# Fitting a nanobody to a Pseudomonas ImpA protein

A methionine on one helix marks this site on the target, an ImpA N-terminal domain-containing protein from Pseudomonas. Acidic residues lie just before it, and a phenylalanine and several glutamines sit nearby. The binder is a nanobody (VHH). All structures and binding outcomes here are computed, not measured.

Target sequence: MSEVEGLITRLQQCADGFRLGHDVEAAMTMVQLIEAAQAVIDSAAPEQRQDWEALLGLMFECQQGQNWLALADYLQYECVELLRCVGIR

Starting nanobody: QVQLQESGGGLVQAGDSLRLSCAASGRIDNIKAIGWFRQAPGKEREFVAASSDRSDVADSVKGRFTISRNNAKNTVYLQMNSLKPEDTAVYYCVALVAVYFGNGGTYRLPLYWGQGTQVTVSS

Backbone model:
Amino acid sequence: MSEVEGLITRLQQCADGFRLGHDVEAAMTMVQLIEAAQAVIDSAAPEQRQDWEALLGLMFECQQGQNWLALADYLQYECVELLRCVGIR
Amino acid sequence: QVQLQESGGGLVQAGDSLRLSCAASGRIDNIKAIGWFRQAPGKEREFVAASSDRSDVADSVKGRFTISRNNAKNTVYLQMNSLKPEDTAVYYCVALVAVYFGNGGTYRLPLYWGQGTQVTVSS
Repeated sequence: MSEVEGLITRLQQCADGFRLGHDVEAAMTMVQLIEAAQAVIDSAAPEQRQDWEALLGLMFECQQGQNWLALADYLQYECVELLRCVGIR
Repeated sequence: QVQLQESGGGLVQAGDSLRLSCAASGRIDNIKAIGWFRQAPGKEREFVAASSDRSDVADSVKGRFTISRNNAKNTVYLQMNSLKPEDTAVYYCVALVAVYFGNGGTYRLPLYWGQGTQVTVSS
């Protein structure tokens, strides 16, 4: 639970990095956070794992299109919400 | 698969300069960004600098460290000026690489890490 809460805080800080224009630093940090989030999601229900894979696809499209503000929104809201749902179980 | 080889580390005195090099080889056409992290003893790895279409340098070393690259040699450089004892760390070259995985069209952006090179700055 506190491990998931720490991850959520770092995801929100990473989203702030994108919004502040530190997109290269934030993009590299995001990979570490996504790897940590993946470890949490690996124990989740199949539908939550499927939702996570769809979300990763959306975030990759943002990164490829350099849509940093949309990417920040996915990190701060969709990623965090999914992790909170997994953490309750 | 991307391979990263760092060089240029060493022992220097405060105020000195060092230049680190990182040569990338393998499947380098998918590298989206390449740069440097460092890890001091007992601390977490921290971002130092990276280059893509743009360059970012961590606030803690801004003005002292500069990142550059030679695309013809697939090499990235970290110029470290006015070194301080707190810059003592293992410096890792890191590449952000786009990789396509999975049957459903899942994309990943893993980090590839070099072996690290030690930089020690004495008083």

Numbering runs sequentially along each chain. Initially, binder F37, A50, L96 and L111 surround that methionine, target M28. CDR2 faces target residues 22–25, and CDR3 reaches target F60 and Q63. Each step mutates the running best and is compared with it.

## CDR2 and its neighbors

What happens with S51H in CDR2 and L109F in CDR3?

Prediction: The design ranks worse. Binder S51 grazes target V24 and L109 rests on target Q63, but the mutant cannot be placed reliably. Either larger side chain may crowd the interface.

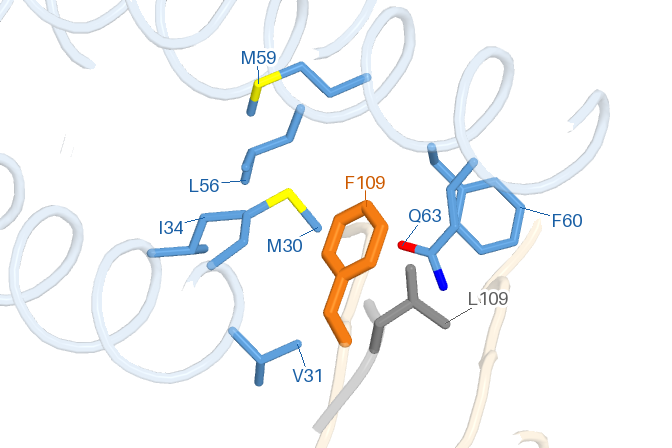
L109F near target V31, F60 and Q63, with the old side chain gray, the new one orange and target residues blue. Throughout, dashed lines are the polar contacts of just the one model drawn; some don't hold up in repeat predictions, and the text doesn't count them.

How do S52G and R54K, both in CDR2, fare?

Prediction: Binding is improved, and both mutations are carried forward. Like the serine, G52 only brushes target V24. K54 preserves the salt bridge to target D23 and adds a hydrogen bond to the target G21 backbone, while binder R108 gains contact with target F60. The new bond may help, though neither mutation is tested alone.

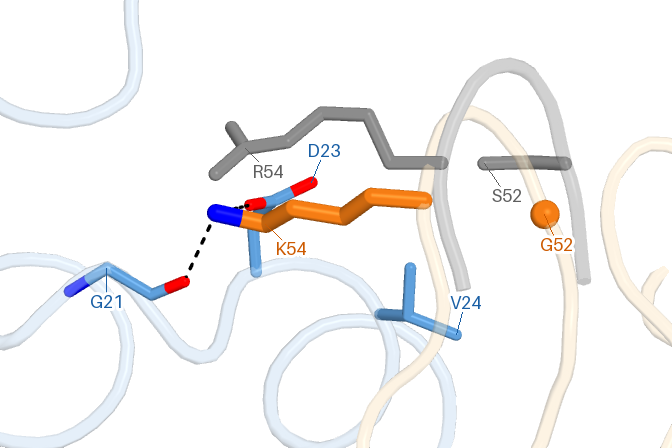
R54K and S52G beside target G21, D23 and V24.

What about D53H in CDR2 with P110A in CDR3?

Prediction: The pair is helpful and joins the running best. Binder D53 sits close to target D23, another negative charge, whereas H53 hydrogen-bonds to it. Relieving that repulsion is the likelier explanation, since position 110 just skims target V31 either way.

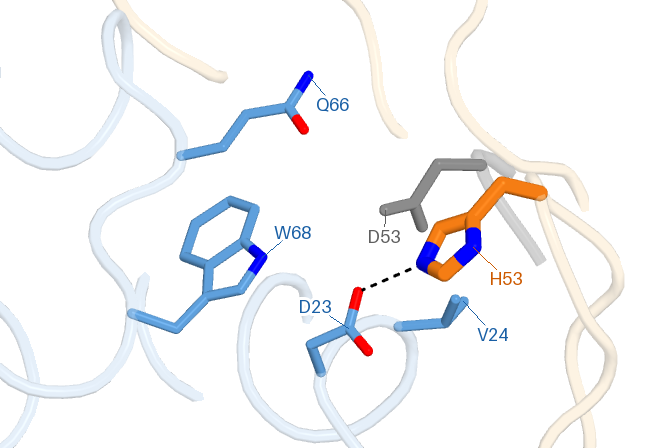
D53H with target D23, V24, Q66 and W68.

## Around the methionine helix

What follows from G52A in CDR2 and V94T in CDR3?

Prediction: Binding is weaker. A52 and K54 now pack on target V24, and the binder R45 backbone hydrogen-bonds to target Q32. T94 still meets target M28, but brings a hydroxyl to a nonpolar partner. That mismatch, or the loss of glycine's flexibility, may outweigh the added contacts.

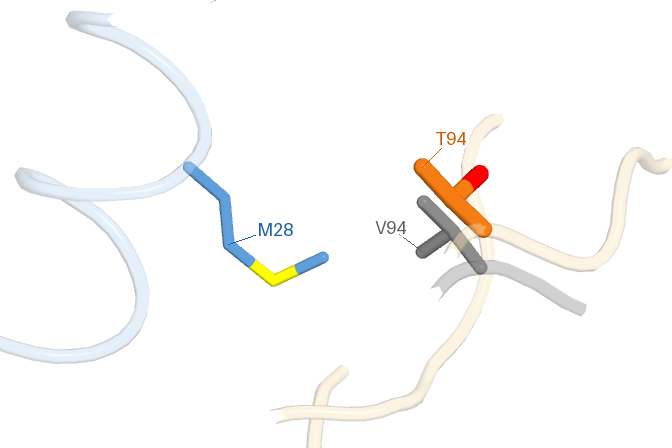
V94T next to target M28.

How does the complex respond to A33D in CDR1 and G52R?

Prediction: It is strongly destabilized, and no dependable binding arrangement emerges. Binder A33 lightly touches target V24 and M28, and G52 is also near V24. Charged replacements plausibly suit this nonpolar patch poorly.

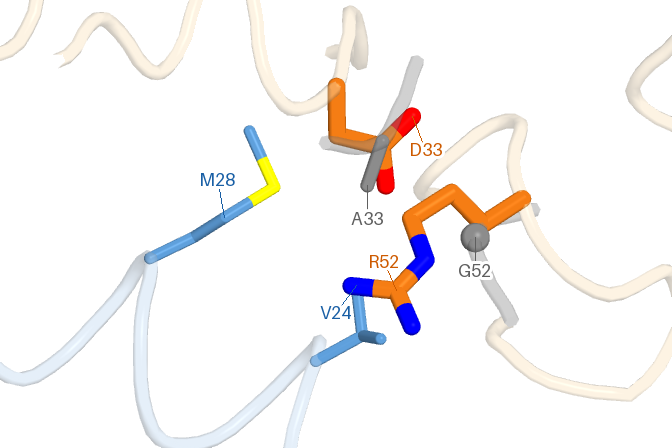
A33D and G52R near target V24 and M28.

What do I34L in CDR1 and L111F in CDR3 do?

Prediction: The design ranks far worse. Position 34 loses its faint contact with target M28, while F111 retains the leucine's target partners, M28, V31 and Q32. Binder R45, F47 and L96 even gain contacts, so the interactions do not explain the drop.

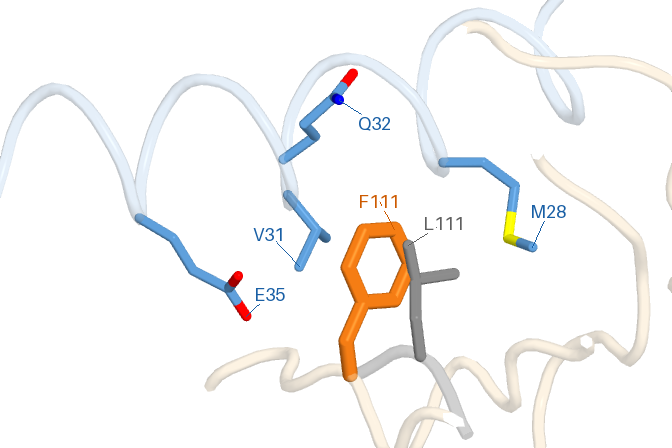
L111F with target M28, V31, Q32 and E35.

And L96F with Y107F, both in CDR3?

Prediction: Binding is reduced. F96 keeps target A27 and M28 and also reaches V31 and Q63. F107 packs on target F60 and Q64, but the tyrosine's hydrogen bond to the Q63 backbone and its own backbone bond to Q64 disappear. Those losses or the bulk at 96 could be responsible.

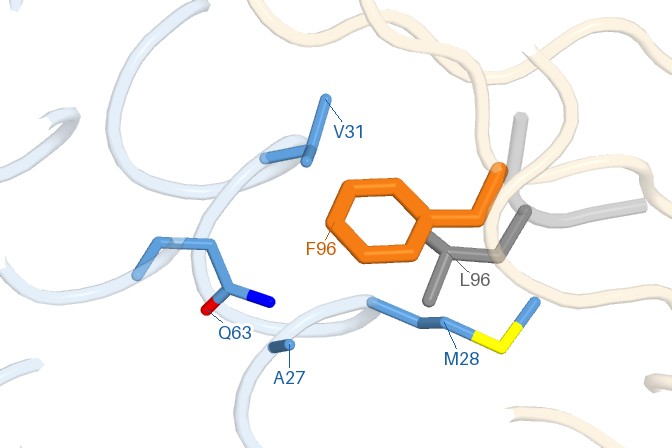
L96F among target A27, M28, V31 and Q63.

## The loops and the acidic residues

What does A98R in CDR3 do alone?

Prediction: It is harmful. Neither alanine nor arginine makes a consistent target contact here, so the cause is unclear.

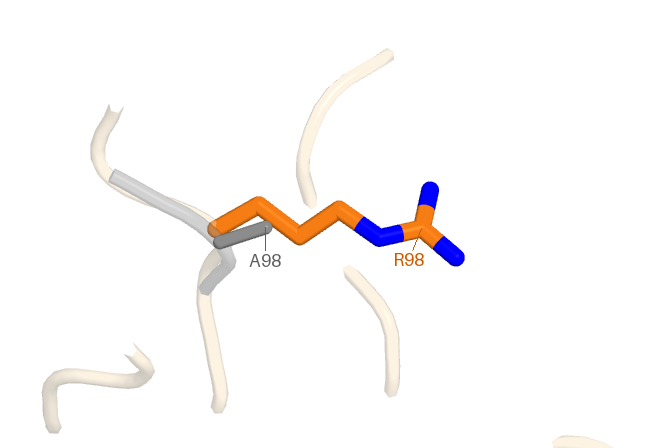
A98R, with no target residue close enough to draw.

What is the effect of D56H in CDR2?

Prediction: The mutation destabilizes the complex. Binder D56 lies against target H22, V24 and E25 and hydrogen-bonds to the backbone of the latter two. H56 still contacts H22 and E25 and hydrogen-bonds to E25, but loses V24 and both backbone bonds. A carboxylate probably fits better because it can accept bonds from backbone NH groups at the start of a helix.

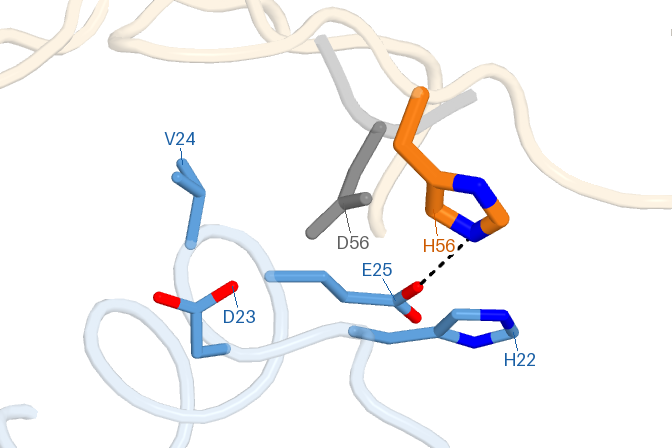
D56H beside target H22, D23, V24 and E25.

How do R108L and A110D in CDR3 compare?

Prediction: They rank worse. L108 packs on target F60, as the arginine does. Position 110 trades a light touch on target V31 for a negative charge near target E35, making repulsion a plausible cause.

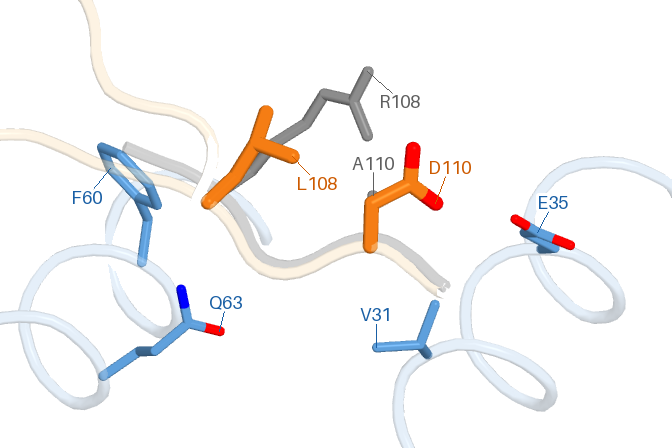
R108L and A110D with target V31, E35, F60 and Q63.

What happens with L111G in CDR3?

Prediction: Binding is much weaker. The leucine covers target M28, V31 and Q32, whereas glycine scarcely reaches V31 and E35. Binder F47, L96 and A98 gain contacts, while Y107 leaves target Q64 and R108 leaves target F60. This single mutation suggests that the leucine supplies packing its neighbors cannot replace.

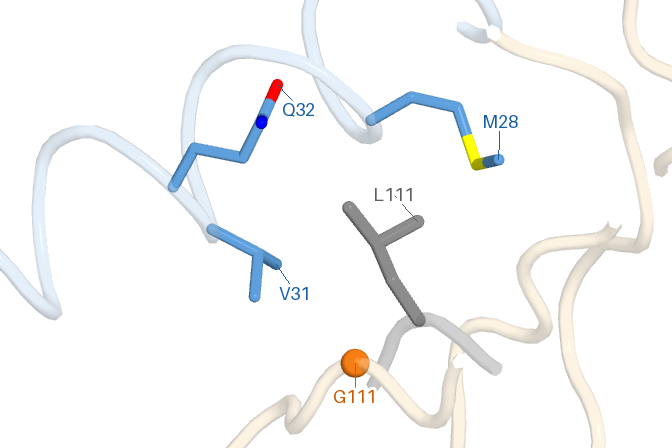
L111G beside target M28, V31 and Q32.

What comes of N30G in CDR1 with H53R in CDR2?

Prediction: Binding is reduced. Position 30 has no regular target contact in either form. R53 replaces the histidine's hydrogen bond to target D23 with a salt bridge, so the contacts offer no clear explanation. Arginine may fit less well, or glycine may loosen CDR1.

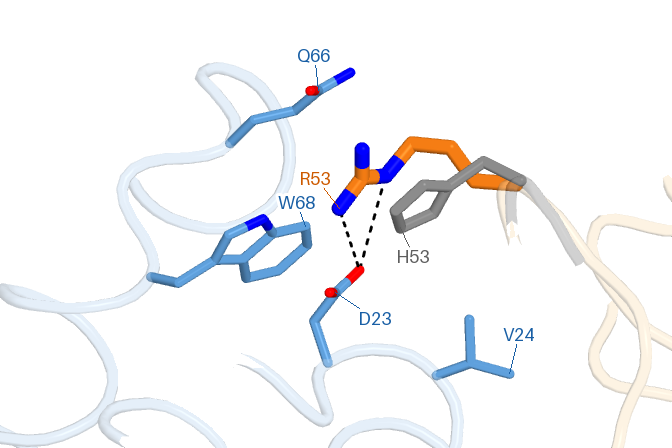
H53R with target D23, V24, Q66 and W68.

## CDR3 and the phenylalanine face

What about G52V in CDR2 with R108G in CDR3?

Prediction: The pair is very harmful, leaving the binder without a trustworthy placement. Valine adds bulk near target V24, and glycine removes the side chain resting on target F60. Every enlargement of G52 so far accompanies a worse ranking, hinting at limited room, though each comes with another mutation.

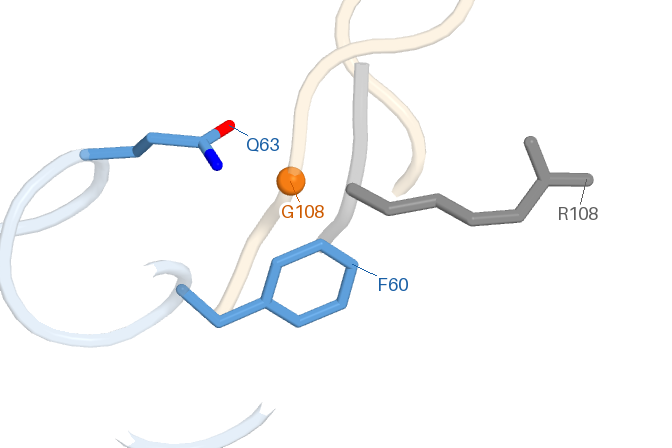
R108G near target F60 and Q63.

How does G104A in CDR3 fare?

Prediction: Binding is stronger, and the mutation stays. The glycine has no consistent target contact, and alanine only grazes target E53. Elsewhere, binder H53 gains target W68, and A98 and Y107 settle on target F60, while Y107 leaves Q64 and R108 leaves F60. The benefit may therefore come from reshaping the loop.

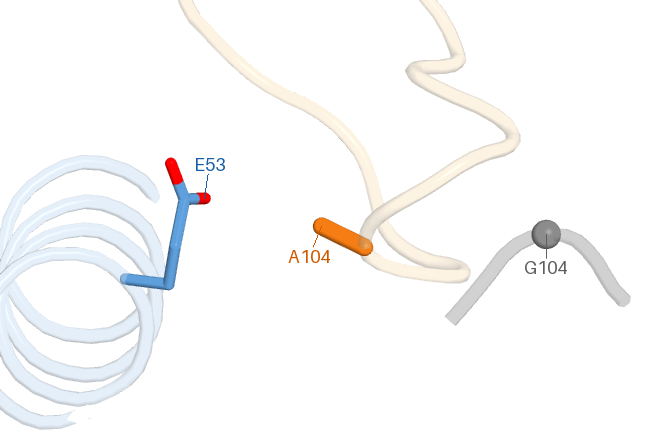
G104A near target E53, with the old binder laid onto the new pose.

What do V94I and L109T in CDR3 do?

Prediction: The design ranks worse. I94 makes less contact with target M28 than valine does. Binder L109 spans target V31, F60 and Q63, but threonine keeps only F60. The lost packing seems to outweigh new contacts from binder F47, L96 and R108.

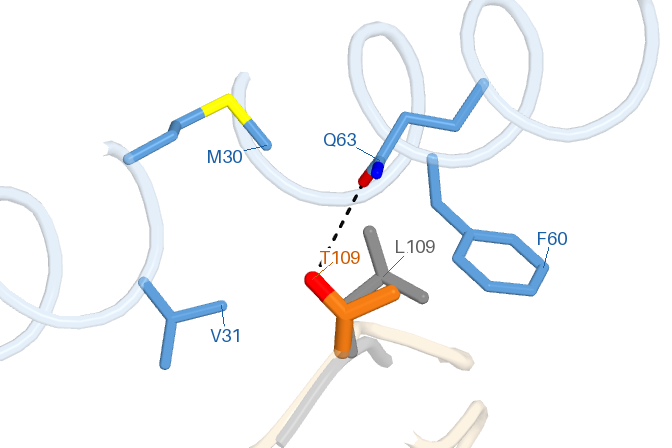
L109T with target M30, V31, F60 and Q63.

What is the effect of Y107G in CDR3?

Prediction: Binding is improved, and the mutation is kept. Glycine gives up most of the tyrosine's contact with target F60, but binder Y100 now packs there and hydrogen-bonds to target Q64. Binder F37 also gains target Q32. Removing one ring apparently lets the loop present another more favorably.

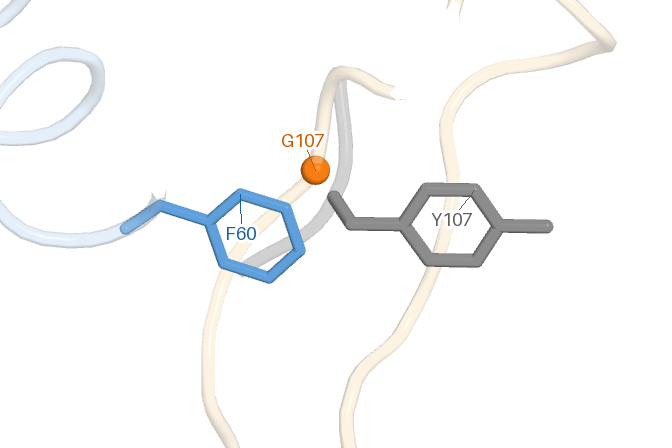
Y107G beside target F60.

## The whole interface

The best design carries S52G, D53H, R54K, G104A, Y107G and P110A. It ranks far better than the start, with a confidently predicted interface.

Final nanobody: QVQLQESGGGLVQAGDSLRLSCAASGRIDNIKAIGWFRQAPGKEREFVAASGHKSDVADSVKGRFTISRNNAKNTVYLQMNSLKPEDTAVYYCVALVAVYFGNAGTGRLALYWGQGTQVTVSS

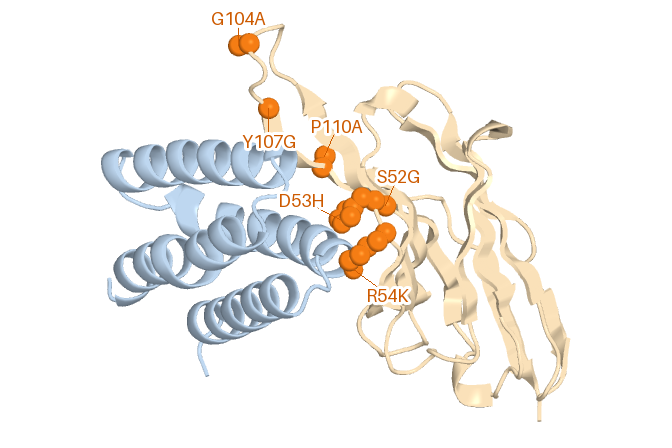
The final complex, with the target pale blue, the binder pale orange and side chains that differ from the start as orange spheres.

The predictions favor a close-fitting nonpolar center. Binder F37, A50, V94, L96 and L111 enclose target M28, while L109 links target V31 to F60. Leucine at 111 has the clearest support, and aromatic replacements at 96, 109 and 111 appear only in designs that rank worse.

At the acidic edge, they favor binder D56 against the backbone of target V24 and E25, with H53 and K54 engaging target D23 and glycine at 52.

On the phenylalanine face, they favor alanine at 104 and glycine at 107, with binder A98 and Y100 on target F60. In the final model, binder R108 also forms a salt bridge with target E53, and binder E44 with target R10, though neither bridge is tested separately.

The patterns associated with weaker predicted binding are acidic side chains at 53 or 110, facing target D23 or E35, charge or bulk at 33 and 52, arginine at 98, and stripping away the packing at 109 or 111.